# Antibody variants against UPF0297 protein Cphy_2298

Target, UPF0297 protein Cphy_2298 from Lachnoclostridium phytofermentans: MQEINNTQYFRVQKQPEIVVKDVIDIVYLALTEKGYNPVNQIVGYIMSGDPTYITNHRNARSLIMKVERDEILEELMHYYIDNHLKRR

Starting Fv, with heavy and light chains each numbered sequentially: VH: QITLKESGPTLVKPTQTLTLTCSFSGFSLSDDGVAVGWIRQPPGKALEWLALINDDGSASHTTSLKTRLTISKDTSKNQVVLTMTNMDPVDTATYYCARIEKSKQSPSKIIKIWGQGTTVTVSS VL: ELVLTQPPSVSAAPGQKVTISCSGSSSNIGRLVASWYQQLPGTAPKLLIYDNNKRASGIPDRFSGSKSGTSATLGITGLQTGDEADYYCGTHDFLGRASVFGGGTELTVL

In silico complex, binder last:
């Protein structure tokens, strides 16, 4: 007998604590709203490990510190490869 | 109007610990993109950056003096304190505190507004 | 390890133009940005230029900055006797999490 998915689907049972893409989106928005160049500040953070290059606006600094810098690079590289190097 | 003023002893003996206080007004160290730092200048010589403390309480120090420097803040008092251990006559200098701001365009920190400085002599 | 090198002195007559150079010792200086500071005799330094070429608030447009490769340049046109000062270049090395200054240049106005 096959099991059927239950009616609890309107609410995610477990929310991921952090989705890296969403962190990048919020950090970009926060930096842009405060007048920073987002590329330069994010690159500065990744290269230096100094989170003070990320504004505390929208809690962006706290949020970006919840992911590892190599996870950010990995997400960006996956996006670049999937959208510019593969047939998509 | 933003101002910063240094205070502390003007004469220190070799091996003693120097404690300098930066009292500032017109801004809060909890303000986004703000840090307070220390720079010194020996008589007739170039400026030397020493340390800064960021709005989140993290600090950085010049590598050559890292083991001798401690920087801390009291945000409620608008004060930053620099402690430098094992003073030597070569540490005789004018000590400046300064407001430091993040650049909007680059991963840089700009020494924006300087205090008037305090002269510290290290002599036996 | 980053060292910024400036000429020890420059001079010119009132109304003339001078330039002050600032050269980096490290190959990574090309990614860093320059600031320039004026120190009038007996006073604290004052920010003139940041982000290579941006003037600080209240700084007249006869002060200019530029950067090419590993070298930054401060330009001062229409020299005035009140411009007699020491001038320092500086940068924040974000990789080393430290700031550094050049050795300073003494400007004499004839």
């Amino acid at each position: 007998m096959q099991e059927i998915n239950n009616t609890q689907y309107f609410r995610v049972q477990k929310q991921p604590e952090i989705v890296v893409k969403d962190v990048i989106d919020i950090v970009y928005l926060a930096l842009t709203e405060k007048g920073y160049n987002p590329v330069n500040q994010i690159v500065g953070y990744i290269m230096s490990g100094d989170p003070t290059y990320i504004t505390n606006h929208r809690n962006a600094r706290s949020l970006i510190m919840k992911v590892e810098r190599d996870e950010i690079l990995e997400e960006l590289m996956h996006y670049y490869i999937d959208n510019h190097l593969k047939r998509r | 109007q933003i101002t910063l003023k240094e205070s502390g002893p003007t004469l220190v003996k070799p091996t003693q610990t120097l404690t300098l206080t930066c009292s500032f007004s017109g801004f809060s160290l909890s303000d986004d993109g703000v840090a307070v730092g220390w720079i010194r200048q020996p008589p007739g010589k170039a400026l030397e950056w020493l340390a800064l403390i960021n709005d989140d309480g993290s600090a950085s120090h010049t590598t050559s003096l890292k083991t001798r420097l401690t920087i801390s803040k009291d945000t409620s008092k608008n004060q930053v304190v620099l402690t430098m251990t094992n003073m030597d006559p070569v540490d005789t200098a004018t000590y400046y505190c300064a407001r430091i701001e993040k650049s909007k365009q680059s991963p840089s920190k700009i020494i924006k507004i300087w205090g008037q400085g305090t002269t510290v002599t290290v002599s036996s | 390890e980053l060292v910024l090198t400036q000429p020890p002195s420059v001079s010119a007559a009132p109304g003339q133009k001078v330039t002050i150079s600032c050269s980096g010792s490290s190959s990574n200086i090309g990614r860093l940005v320059a600031s320039w500071y004026q120190q009038l005799p007996g006073t604290a330094p004052k920010l003139l230029i940041y982000d290579n070429n941006k003037r600080a608030s209240g700084i007249p447009d006869r002060f200019s900055g530029s950067k090419s490769g590993t070298s930054a340049t401060l330009g001062i046109t229409g020299l005035q006797t009140g411009d007699e000062a020491d001038y320092y270049c500086g940068t924040h090395d974000f990789l080393g999490r430290a700031s550094v200054f050049g050795g300073g240049t003494e400007l004499t106005v004839l």

All structures and binding outcomes were computed from modelled interfaces, not measured.

## Variant 1

Relative to the starting reference, heavy D56N/K102L made the antibody a far poorer predicted binder. Heavy Leu102 packed against target Thr52 and Tyr53 but lacked lysine's hydrogen bond to the Thr52 backbone, while heavy position 56 stayed peripheral. Heavy Asp32 and Asp55 also lost their salt bridges to target Arg61, which may have contributed.

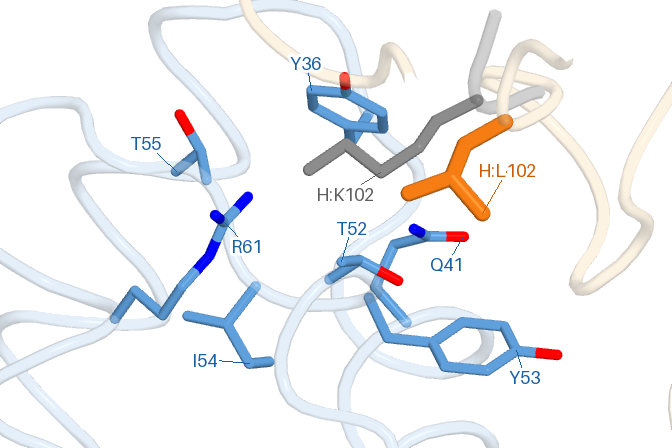
Heavy K102L near target Tyr36, Thr52 and Tyr53, with the old side chain gray, the new one orange and target residues blue. The close-ups each come from a single predicted structure, whose polar contacts are dashed; only those that persist from model to model count as bonds in the text.

## Variant 2

With heavy Q105S/S108M in place, predicted engagement was far worse than for the reference. Heavy Gln105 had hydrogen-bonded to target Asn40 through its backbone, and heavy Ser108 had only grazed target Tyr53. The variant could not be placed reliably, leaving the cause unclear.

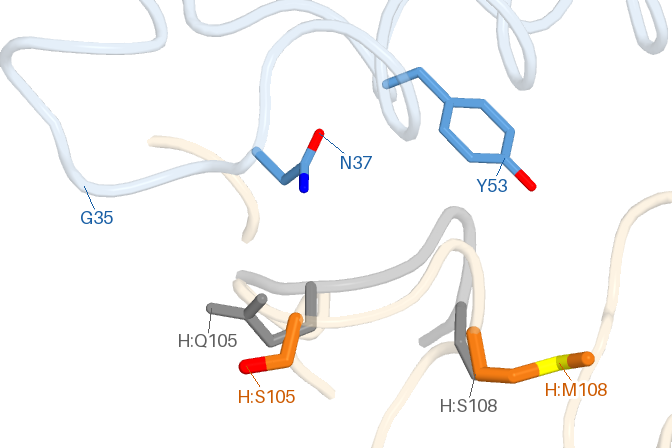
Heavy Q105S/S108M with target Gly35, Asn37 and Tyr53.

## Variant 3

Predicted affinity for heavy K104N/P107I was severely compromised. Heavy Lys104 had contacted target Lys34, Tyr36 and Asn37, while heavy Pro107 had rested against target Gly44 and Tyr53. No dependable binding geometry emerged, and neither mutation could be blamed alone.

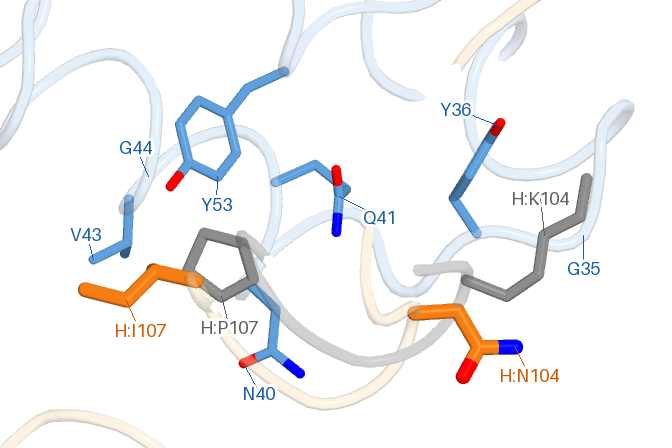
Heavy K104N/P107I with target Tyr36, Asn40, Gly44 and Tyr53.

## Variant 4

Our model suggested that heavy S30L/D55T/K109M with light H92F greatly hindered recognition. Heavy Ser30 had been marginal, but heavy Asp55 and Lys109 had formed salt bridges with target Arg61 and Asp50, and light His92 had hydrogen-bonded to target Tyr53. Removing those polar groups was plausibly costly, although the new pose was uncertain.

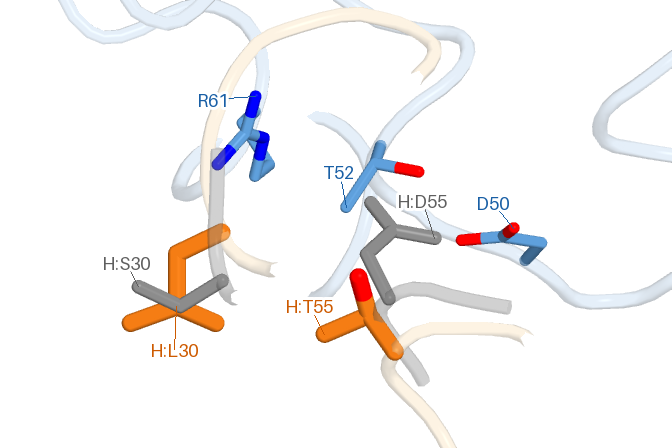
Heavy S30L/D55T with target Asp50, Thr52 and Arg61, the old binder overlaid on the new pose.

## Variant 5

Heavy D55S with light L95Y was likely a major setback. Heavy Ser55 could not replace aspartate's salt bridge to target Arg61, while light Tyr95 simply kept leucine's contact with target Met47. Heavy Asp32 also let go of target Asn56, suggesting polar losses with too little compensation.

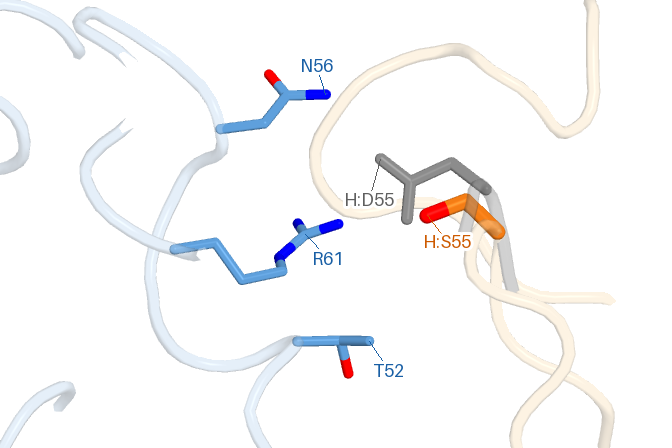
Heavy D55S with target Thr52, Asn56 and Arg61.

## Variant 6

Relative to the reference, heavy D32E/N54A/K102L/Q105N gave a roughly equivalent predicted binder and was not kept. The longer heavy Glu32 reached target Lys34 and Tyr36, and heavy Leu102 retained packing against target Tyr36 and Tyr53. Heavy Ala54 and Asn105 made little contact, and both salt bridges to target Arg61 disappeared. New packing, including heavy Asp56 against that arginine, may have offset the losses.

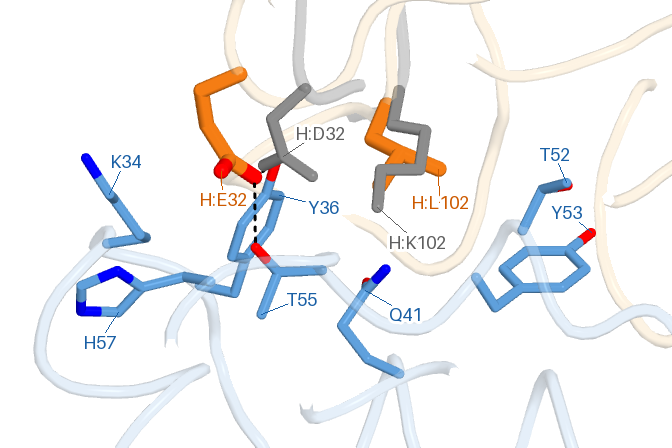
Heavy D32E/K102L with target Lys34, Tyr36, Tyr53 and Thr55.

## Variant 7

With heavy D32T/K109L and light H92I/F94L in place, modelled engagement was far worse than for the reference. The heavy mutations removed salt bridges to target Arg61 and Asp50. Light Ile92 lost the hydrogen bond to target Tyr53, though light Leu94 still packed there. Heavy Lys102 took over pairing with target Asp50, apparently without making up the deficit.

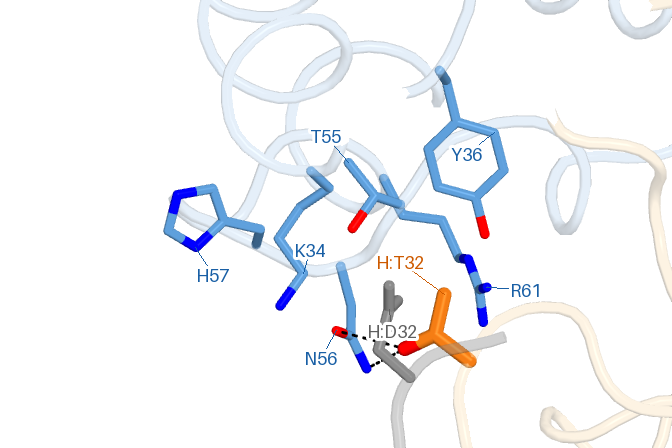
Heavy D32T with target Thr55, Asn56 and Arg61.

## Variant 8

Predicted affinity for heavy K102L/P107R was improved, and this variant became the reference. Heavy Leu102 kept the packing against target Tyr36 and Tyr53 while removing a positive charge near target Arg61. Heavy Arg107 preserved proline's contacts and extended to target Asn40 and Val43. Reduced repulsion and broader packing may both have helped, though K102L had brought no net gain in earlier combinations.

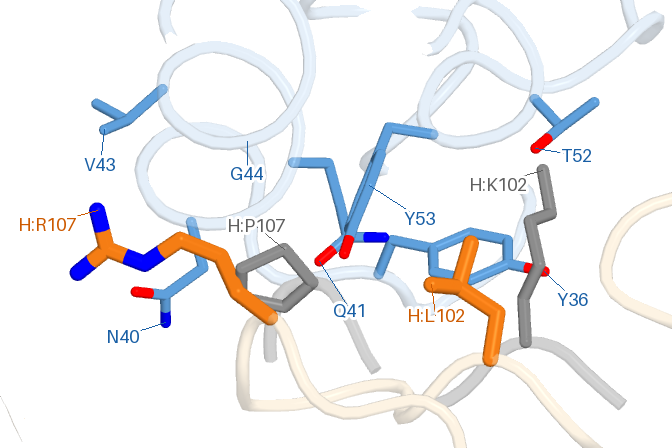
Heavy K102L/P107R with target Tyr36, Asn40, Val43 and Tyr53.

## Variant 9

Our model suggested that heavy D32E with light F94V enhanced recognition, and both joined the reference. Heavy Glu32 kept the hydrogen bonds to target Thr55 and Asn56 and added one to Tyr36, plausibly through its extra reach. The smaller light Val94 still covered target Gly44 and Met47. The two contributions were not separated.

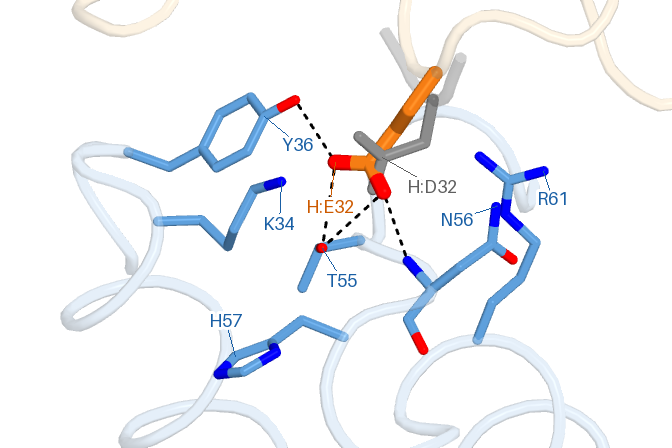
Heavy D32E with target Tyr36, Thr55 and Asn56.

## Variant 10

Heavy Q105D with light L95P was likely a wash, so the reference stood. Heavy Asp105 lost glutamine's hydrogen bond to target Gly35 but kept the backbone bond to target Asn40. Light Pro95 lay against target Met47 as leucine had, suggesting some tolerance at both positions.

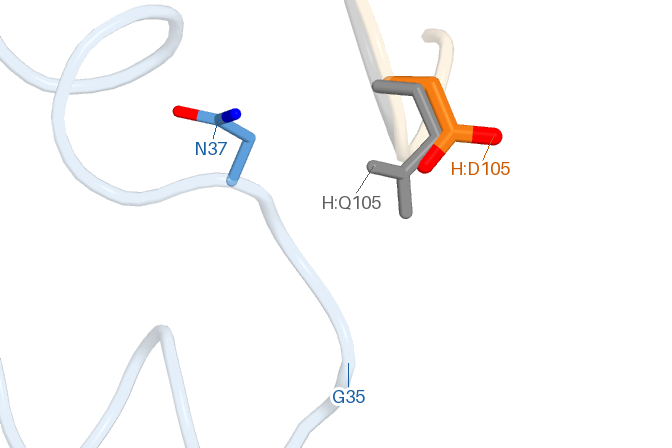
Heavy Q105D with target Gly35 and Asn37.

## Variant 11

Relative to the reference, heavy E32D with light R97K produced a comparable predicted binder and was not carried forward. Heavy Asp32 traded the hydrogen bond to target Tyr36 for packing against target Asn56. Light Lys97 kept contact with target Ser48 but not Asp50. Either acid therefore seemed workable at heavy position 32.

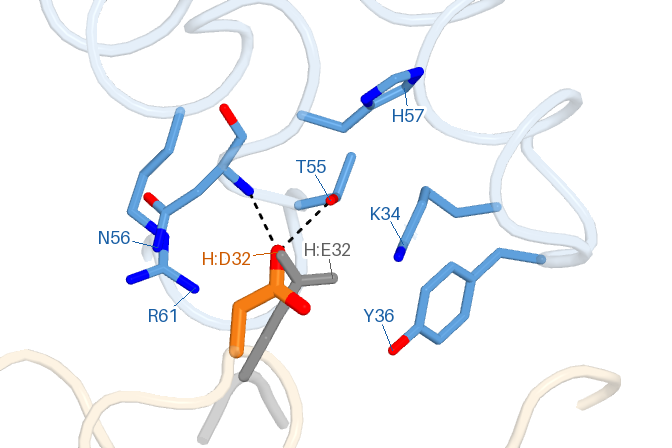
Heavy E32D with target Tyr36, Thr55 and Asn56.

## Variant 12

With heavy D56N/S106T and light H92Y/L95P in place, predicted engagement was better, and all four entered the reference. Heavy Asn56 and light Pro95 maintained packing against target Thr52 and Met47, respectively, while heavy Thr106 and light Tyr92 stayed at the fringe. Light Val94 gained contact with target Tyr53, but the contacts otherwise did little to explain the result.

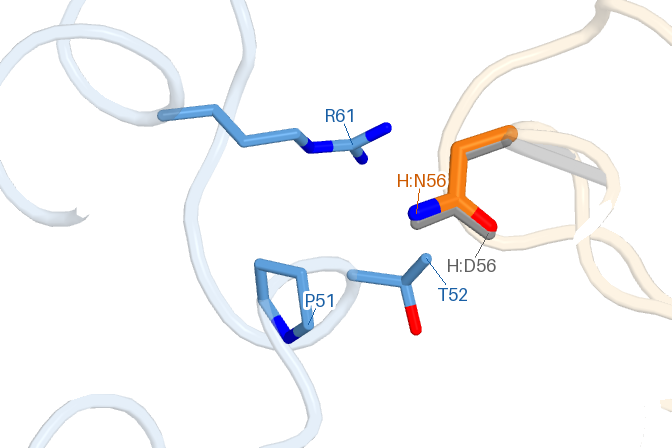
Heavy D56N with target Pro51, Thr52 and Arg61.

## Variant 13

Predicted affinity for heavy D55Q/S103H was badly compromised against the new reference. Neutral heavy Gln55 lost the salt bridge to target Arg61, whereas heavy His103 kept the backbone hydrogen bond to target Gln41. Losing the acid was a plausible cause, consistent with variants 4 and 5, though it was never tested alone.

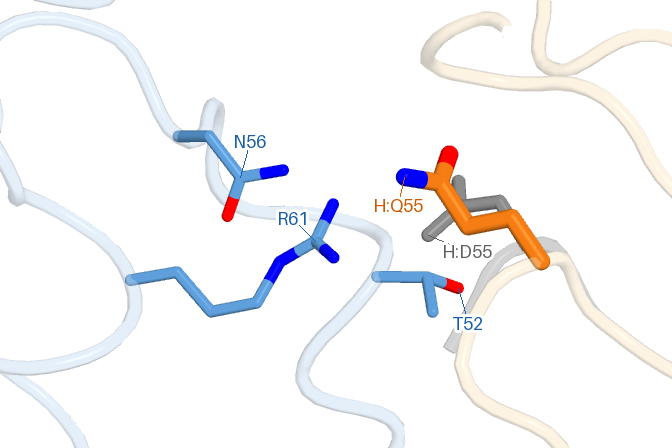
Heavy D55Q with target Thr52, Asn56 and Arg61.

## Variant 14

Our model suggested that heavy T106N with light R97L hindered recognition, and the reference was retained. Heavy position 106 remained marginal. Light Leu97 still touched target Ser48 but lost arginine's hydrogen bonds to the target Ser48 and Gly49 backbone and its contact with Asp50. This polar patch probably suited a hydrogen-bond donor better than a hydrocarbon.

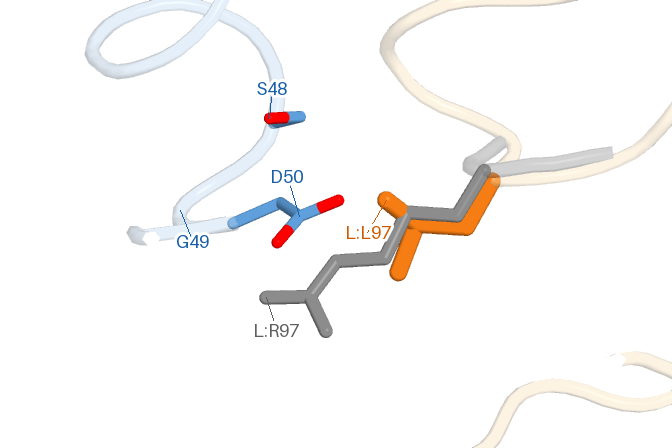
Light R97L with target Ser48, Gly49 and Asp50.

## Variant 15

Heavy E32N/K104Y was likely a large setback from the reference. Heavy Glu32 had hydrogen-bonded to target Tyr36, Thr55 and Asn56, and heavy Lys104 to the backbone of target Lys34 and Asn37. A shorter amide and a bulky ring may have disrupted this network, but the modelled complex was too uncertain to tell.

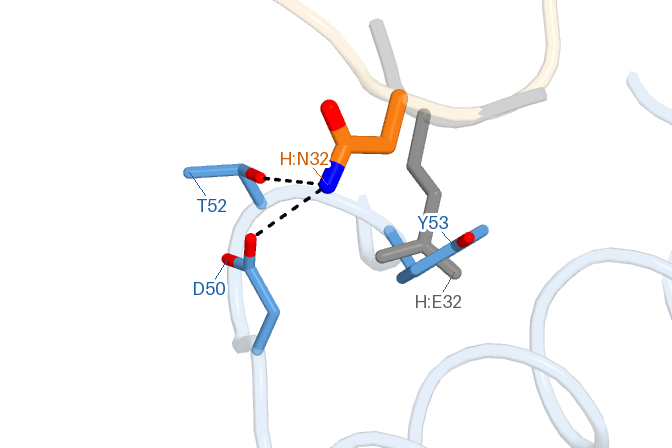
Heavy E32N with target Asp50, Thr52 and Tyr53, the old binder overlaid on the new pose.

## Best design and target preferences

Variant 12 ranked best, with predicted binding far better than the start and a confidently modelled interface. It carried heavy D32E/D56N/K102L/S106T/P107R and light H92Y/F94V/L95P.

Final sequence: VH: QITLKESGPTLVKPTQTLTLTCSFSGFSLSDEGVAVGWIRQPPGKALEWLALINDNGSASHTTSLKTRLTISKDTSKNQVVLTMTNMDPVDTATYYCARIELSKQTRSKIIKIWGQGTTVTVSS VL: ELVLTQPPSVSAAPGQKVTISCSGSSSNIGRLVASWYQQLPGTAPKLLIYDNNKRASGIPDRFSGSKSGTSATLGITGLQTGDEADYYCGTYDVPGRASVFGGGTELTVL

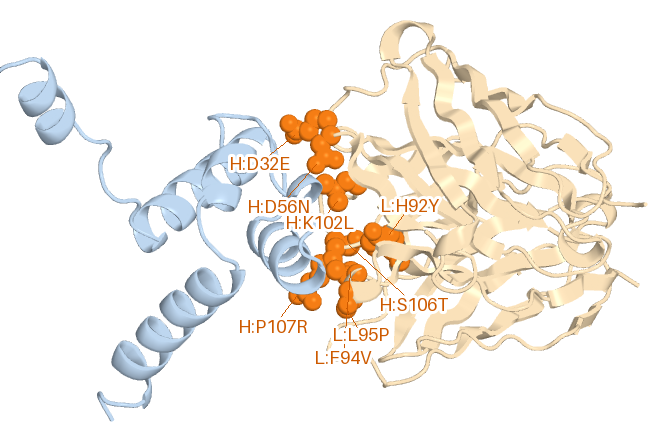
The final complex, with the target pale blue, the binder pale orange and side chains differing from the start as orange spheres.

The predictions favored complementary charges, with heavy Asp55 facing target Arg61 and heavy Lys109 facing target Asp50. They also favored an acid at heavy position 32 beside target Thr55 and Asn56, heavy Lys104 along target Lys34 to Asn37, and a long basic side chain at light position 97 near target Ser48.

For packing, they favored heavy Leu102 against target Tyr53 together with heavy Arg107 reaching target Asn40 and Val43. Compact nonpolar residues at light positions 94 and 95 suited the target helix around Gly44 and Met47.

Because mutations always came in groups, these preferences remained inferences. The predictions weighed against combinations that neutralized heavy positions 32, 55, 104 or 109, or light position 97.